# A nanobody against a bacterial Mrr-like N-terminal domain

The nanobody covers a helical surface on the Mrr-like N-terminal domain of a bacterial restriction system protein. Tryptophan, phenylalanine and tyrosine rings make up much of this patch, with lysines and a glutamine among them. All structures and binding outcomes here are computed predictions, and none has been tested by experiment.

Target sequence: MTRYDLPDILYKAIKDMGGQTNIIDVCKYVWEKYKTDLQHSGDLFYSWQYDIRWAATELRKSGRMKAAEISPRGIWEIV

Starting nanobody: DVQLVESGGGLVQPGGSLRLSCAASESLSDIVLVAWYRQGPGEQRELVAVIAIDGITKYADSVKGRFTISRDNAKNMVYLLMSNLRPEDTAVYYCNRPAGDPWGQGTQVTVSS

Predicted complex (target, then binder):
């Protein structure tokens, strides 16, 4: 698993939680579902909580996630 | 923002043991990974150990078998038990999220005869 897998993982996480969620619950979901893969992913094991924020930026650039200024603080929403 | 504050450092002889504490200002169960880092004199800060919300751990090769990281989510505490300490373990120790927030003051560990 690499950081480039994170955008699709993030999208699915938010969708599974009803289309919107907070950053804390995203990180818990990702760990619960992908912890085995993360443990075998080298430096991503250490950086993924940070890299998930980059993944959110990528989803926003592609129009799959709402812009940060539209969503409430700490809330991530898919389009 | 959750603040992480280190304590428990001190002077210890080679071969000795010390337990460091990391207190979270808010619910520790909101943080999936917490890590201990250290920075020795004139050195770059390096990762020592990581612990996940469910207790999964990972250690730097230099400390495997000597250091144990643990966390108590109910008490908002993370610990680093250091055993069989060596002079090269002398450093300021920091508790933080990996790749994360501003660094705290740290806690000094000095291993010397």
């Amino acid at each position: 698993m690499t950081r480039y897998d994170l955008p699709d993982i993030l999208y699915k996480a938010i969708k599974d939680m009803g289309g919107q969620t907070n950053i804390i619950d995203v990180c818990k979901y990702v760990w619960e579902k992908y912890k085995t893969d993360l443990q075998h992913s080298g430096d991503l094991f250490y950086s993924w909580q940070y890299d998930i924020r980059w993944a959110a930026t990528e989803l926003r650039k592609s129009g799959r996630m709402k812009a940060a200024e539209i969503s409430p603080r700490g809330i991530w929403e898919i389009v | 923002d959750v603040q992480l504050v280190e304590s428990g450092g001190g002077l210890v002889q080679p071969g000795g043991s010390l337990r460091l504490s990391c207190a979270a200002s808010e619910s520790l169960s909101d943080i999936v990974l917490v890590a201990w880092y250290r920075q020795g004199p004139g050195e770059q800060r390096e990762l020592v150990a990581v612990i996940a919300i469910d207790g999964i751990t990972k250690y730097a090769d230099s400390v495997k078998g000597r250091f144990t990281i643990s966390r108590d989510n109910a008490k908002n505490m993370v610990y680093l038990l250091m055993s069989n300490l060596r002079p090269e373990d002398t450093a300021v120790y920091y508790c933080n999220r990996p790749a994360g927030d501003p660094w705290g003051q740290g806690t000094q560990v000095t291993v010397s005869s």

Residues are numbered sequentially along each chain, without an antibody numbering scheme. At the start, the nanobody's CDR1 sets V32 and L33 against target W31 and W48. Its CDR2 covers target W31, K35 and F45, while CDR3 and framework L47 meet target Y46.

Each round makes substitutions in the template, meaning the best design so far, and is judged against it. Substitutions always refer to the nanobody.

## The three loops on the helical face

Round 1 pairs S29D+P98I and is predicted to bind much worse. In CDR1, D29 keeps the serine's backbone hydrogen bond to target K28, and in CDR3, I98 rests on target Y46 as the proline did. Nanobody V32 loses its backbone hydrogen bond to target Q49, but so small a change hardly explains the size of the drop.

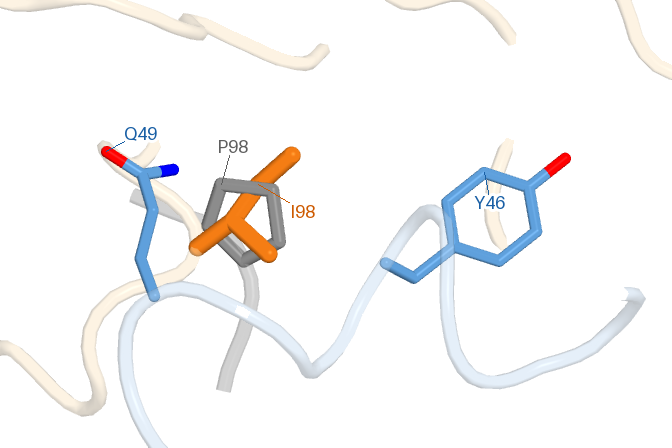
P98I beside target Y46 and Q49, with the old side chain in gray, the new one in orange and target residues in blue. Dashes in these pictures mark polar contacts in a single prediction; the discussion ignores those that don't recur across predictions.

In round 2, V32L+L33D+D54T is predicted to be highly damaging, and no reliable binding mode emerges. The template's V32 fits among target C27, K28, W31 and W48, while its L33 lies against target W31, F45, W48 and Q49. Aspartate would bring charge into that largely nonpolar setting. In CDR2, threonine cannot reproduce the salt bridge from D54 to target K35. Any of the three changes could be responsible.

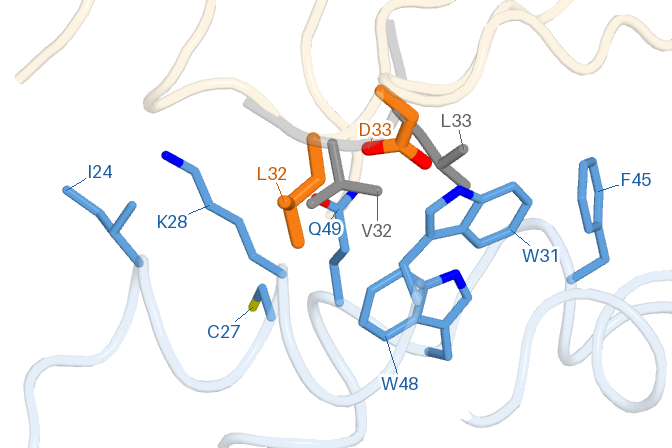
V32L and L33D, overlaid on the template's pose, near target C27, W31, F45 and W48.

D30Y+I53L, in round 3, is predicted to bind far worse. Y30 lies on target I24 as the aspartate did, and L53 presses on target K28, which the isoleucine only grazed. These contacts suggest no penalty, though removing an acid near that lysine may matter.

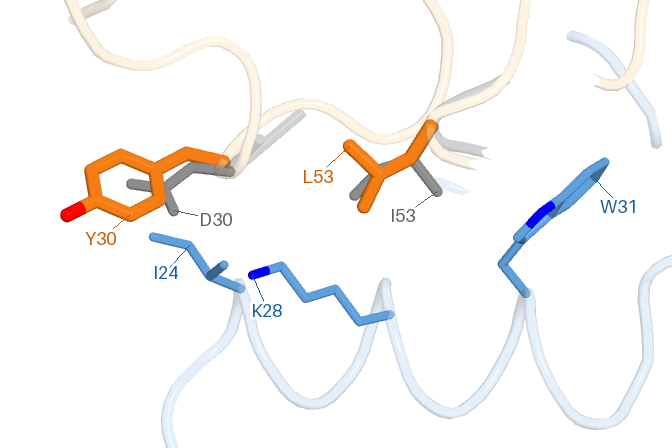
D30Y and I53L with target I24, K28 and W31.

Round 4 brings I56T+A99D, which is predicted to bind worse. T56 still meets target W31, but offers the ring less hydrocarbon than isoleucine. D99, like the alanine, only brushes the target, so its charge may be paying for partial burial with no partner. The backbone bond from nanobody V32 to target Q49 also goes.

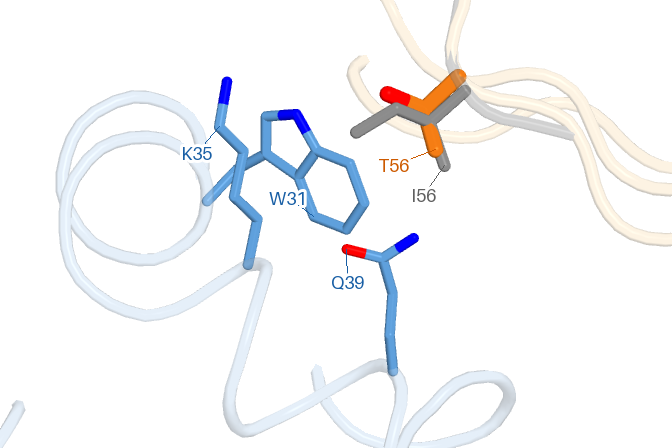
I56T near target W31, K35 and Q39.

For V32G+P98D in round 5, the prediction is severe damage, with no dependable placement of the nanobody. Glycine removes the side chain that fits between target C27, K28, W31 and W48. Aspartate replaces a nonpolar ring on target Y46 with a charge. Both changes plausibly cost hydrophobic packing.

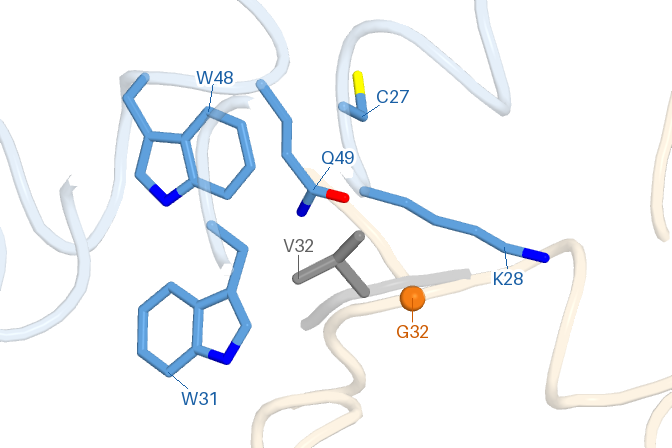
V32G, superimposed on the template's pose, among target C27, K28, W31, W48 and Q49.

S29I+A99F is predicted to be tolerated in round 6, leaving binding about level. I29 keeps the backbone bond to target K28, and F99 settles against target Y46, S47 and Y50, which alanine scarcely reached. Nanobody V32 again loses its bond to target Q49. The extra packing brings no net gain, and the starting design remains the template.

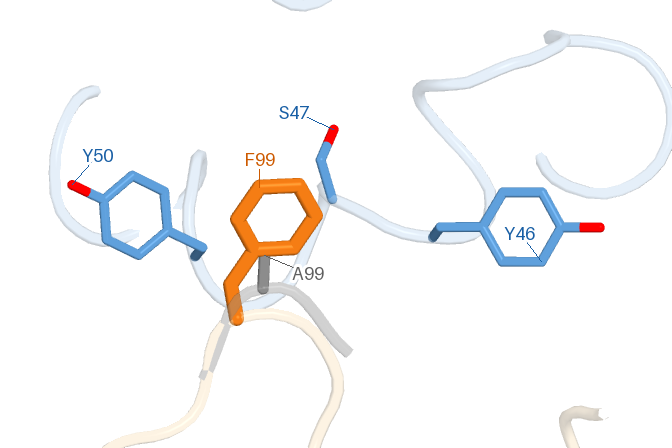
A99F beside target Y46, S47 and Y50.

## The lysine edge and the aromatic center

Round 7 combines D30Y+D54M+A99Y and is predicted to bind much worse, without a trustworthy pose. The template's D54 lies on target W31, hydrogen bonds to it and pairs with target K35. Methionine could supply the packing but not the charge. D30Y also appeared in round 3, so it is another suspect, and the part played by Y99 is unknown.

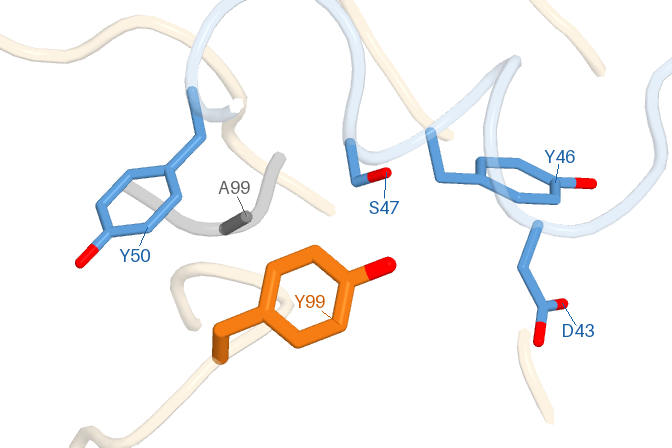
A99Y with target D43, Y46, S47 and Y50.

With I31S+D54I, round 8 is predicted to be strongly damaging and yields no convincing complex. Nanobody I31 makes only glancing contact with target Q49, whereas D54 has polar bonds to target W31 and K35 that isoleucine cannot form. That makes D54I the likelier cause, although I31 could help shape CDR1.

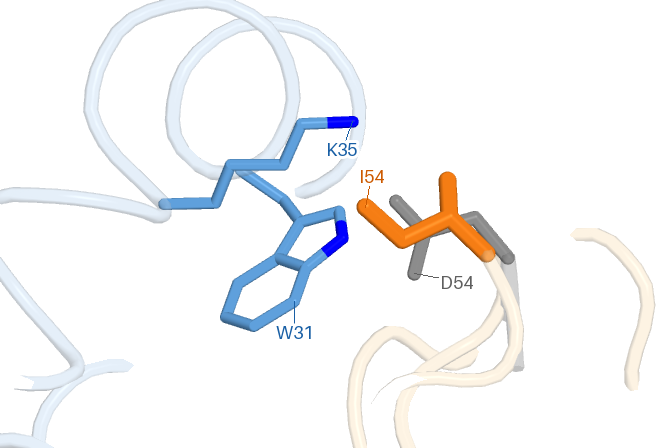
D54I, mapped onto the template's pose, next to target W31 and K35.

Round 9 tries S29D+P98R, and the variant is predicted to bind worse. D29 retains the backbone bond to target K28. R98 leaves the proline's place on target Y46 for target Q49 and comes near target R53, where like charges may repel. A backbone bond to target Q49 is gained by nanobody R97 and lost by V32. Since round 1 shares S29D and falls further, arginine appears less costly than isoleucine at position 98.

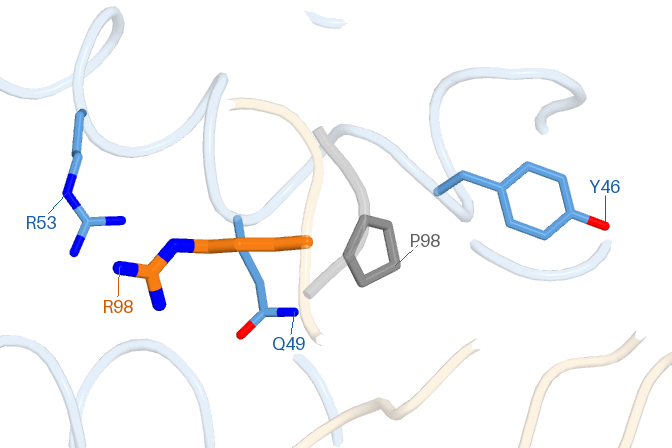
P98R near target Y46, Q49 and R53.

A large loss of binding is predicted for L33I+A52Y+I53N in round 10, where the pose is uncertain. Isoleucine branches closer to the backbone than leucine and may fit the target's aromatic rings differently. Nanobody A52 already touches target W31, so tyrosine may lack room. N53 makes a lightly contacting position near target K28 polar.

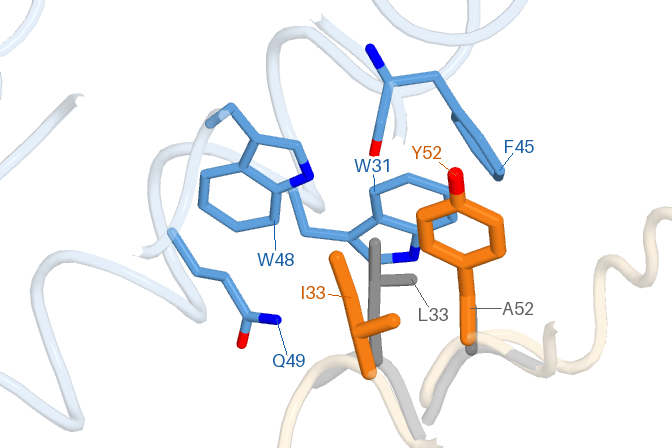
L33I and A52Y, placed on the template's pose, with target W31, F45, W48 and Q49.

S29W+D30W+A52W, in round 11, is predicted to bind far worse and finds no credible docking position. Tryptophans replace small residues that meet target K28, I24 and W31, respectively. Crowding is a reasonable guess, since an aromatic surface benefits from added rings only where there is space for them.

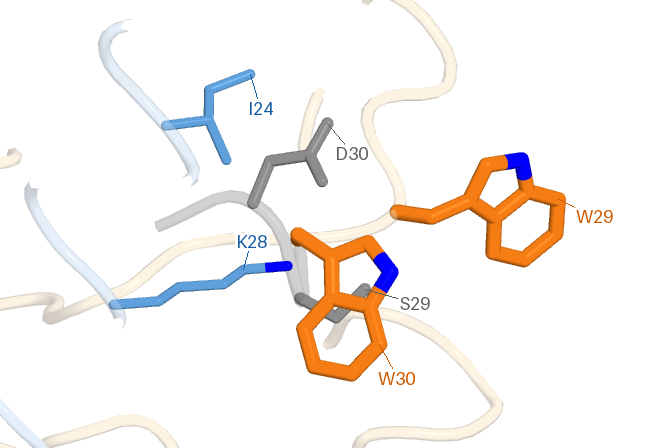
S29W and D30W, overlaid on the template's pose, beside target I24 and K28.

In round 12, S29L+L33V+I53L is predicted to be very damaging, with no reliable pose. Valine shortens the side chain that spans target W31, F45 and W48, possibly leaving a gap. The leucines replace residues near target K28, and I53L was also part of round 3, so the blame cannot be assigned to V33 alone.

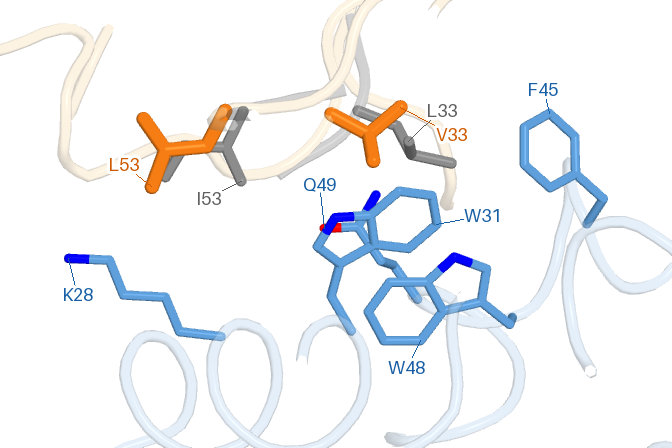
L33V and I53L with target K28, W31, F45, W48 and Q49.

## Target F45, Y46 and the neighboring tryptophans

Round 13 introduces V50I+K58M+P98M and is predicted to bind better. In CDR2, I50 lies on target F45, where valine touched both F45 and Y46. M58 keeps the lysine's contact with target F45 without its charge, which may suit the ring. M98 stays on target Y46 and adds a backbone bond to target Q49. Unlike proline, methionine has a backbone NH and lets the loop flex.

The effects spread. Nanobody R97 gains a backbone bond to target Q49, A99 packs against that glutamine, and I53 closes on target K28. Nanobody S29 and V32 lose their backbone bonds to the target, so neither bond appears essential. No single substitution can be credited, and all three enter the template.

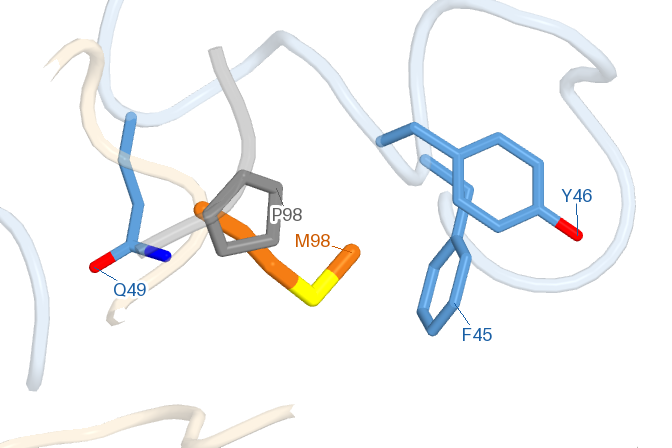
P98M beside target F45, Y46 and Q49.

D30M+L33E follows in round 14 and is predicted to bind much worse, lacking a dependable pose. In the current template, D30 forms a salt bridge with target K28, which methionine cannot keep. Glutamate would put a charge where L33 touches target W31 and W48, echoing the aspartate of round 2.

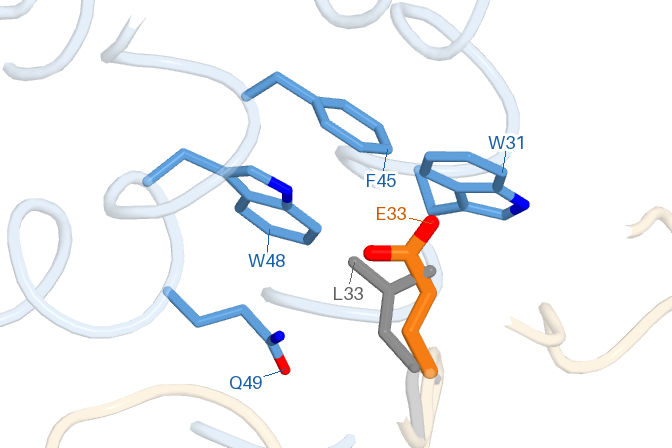
L33E, superimposed on the template's pose, among target W31, F45, W48 and Q49.

For round 15, D30E+L33I+I50V is predicted to be severely damaging, and the complex is poorly defined. Glutamate preserves the charge near target K28 but lengthens its reach, while V50 restores the smaller residue on target F45. As in round 10, I33 branches close to the backbone beside the target's tryptophans. Even conservative changes may upset a close fit.

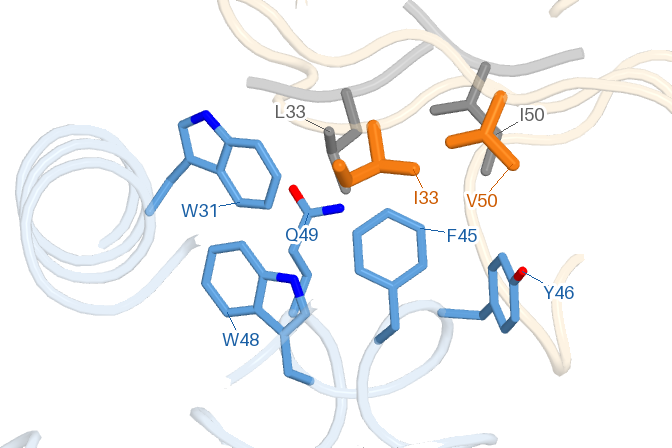
L33I and I50V with target W31, F45, Y46, W48 and Q49.

Round 16 makes I50L+D54W+I56L, predicted to bind far worse with no convincing placement. The leucines reshape side chains that touch target F45 and K35, and tryptophan removes the acid that bonds to target W31 and K35. Threonine, methionine, isoleucine and tryptophan at position 54 now all accompany an uncertain pose, suggesting that the aspartate matters, though it is never changed alone.

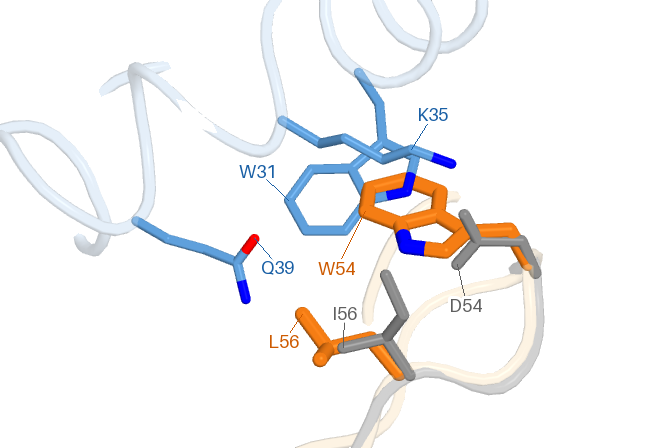
D54W and I56L, mapped onto the template's pose, near target W31, K35 and Q39.

In round 17, S29K+L33F is predicted to be advantageous. F33 keeps the leucine's contacts with target W31 and W48 and also reaches target F45. K29, like the serine, only skims target K28. Nanobody I56 loses contact with target K35, and M98 gives up its backbone bond to target Q49. Fuller packing among the rings is the likeliest source of the gain, although F33 is not tested alone. Both substitutions join the template.

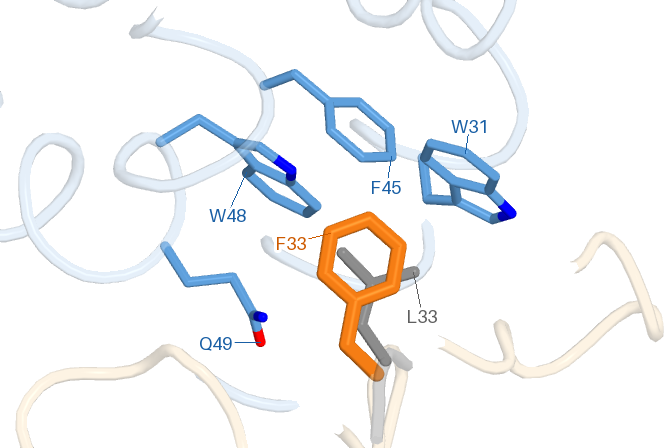
L33F among target W31, F45, W48 and Q49.

F33L+M98P, in round 18, is predicted to bind much worse. The restored L33 touches target W31 and Q49 but lacks the phenylalanine's contacts with target F45 and W48. P98 remains on target Y46, yet nanobody R97 loses its bond to target Q49, A99 shifts from target Q49 to Y50, and I53 eases off target K28. This supports keeping F33 and M98 together, without separating their contributions.

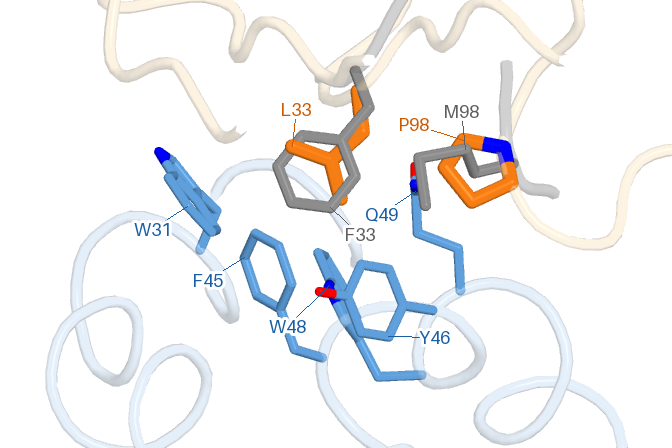
F33L and M98P with target W31, F45, Y46, W48 and Q49.

## The whole interface

The best design comes from round 17 and carries S29K+L33F+V50I+K58M+P98M. It is predicted to bind far better than the starting nanobody, and its interface is modelled with confidence.

Final nanobody: DVQLVESGGGLVQPGGSLRLSCAASESLKDIVFVAWYRQGPGEQRELVAIIAIDGITMYADSVKGRFTISRDNAKNMVYLLMSNLRPEDTAVYYCNRMAGDPWGQGTQVTVSS

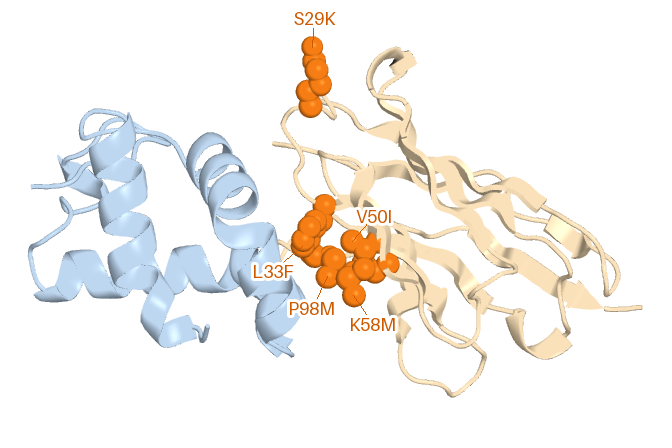
The final complex, with the target in pale blue, the nanobody in pale orange and side chains that differ from the start as orange spheres.

The predictions favor a closely fitted nonpolar center. Nanobody position 33 does best with phenylalanine against target W31, F45 and W48, with valine beside it at 32. Hydrophobic L47, I50, M58 and M98 on the nanobody cover target F45 and Y46, while its small A52 and its I56 rest on target W31.

Around that center, they favor aspartates at nanobody positions 30 and 54, paired with target K28 and K35, and a CDR3 backbone that can hydrogen bond to target Q49. Nanobody positions 29 and 99 appear more permissive.

The changes to avoid, by these predictions, are acidic or beta-branched residues at nanobody position 33, replacement of V32 or either aspartate, bulky rings at 52, and charge at 98. Because substitutions always come in groups, these preferences are inferences from recurring patterns.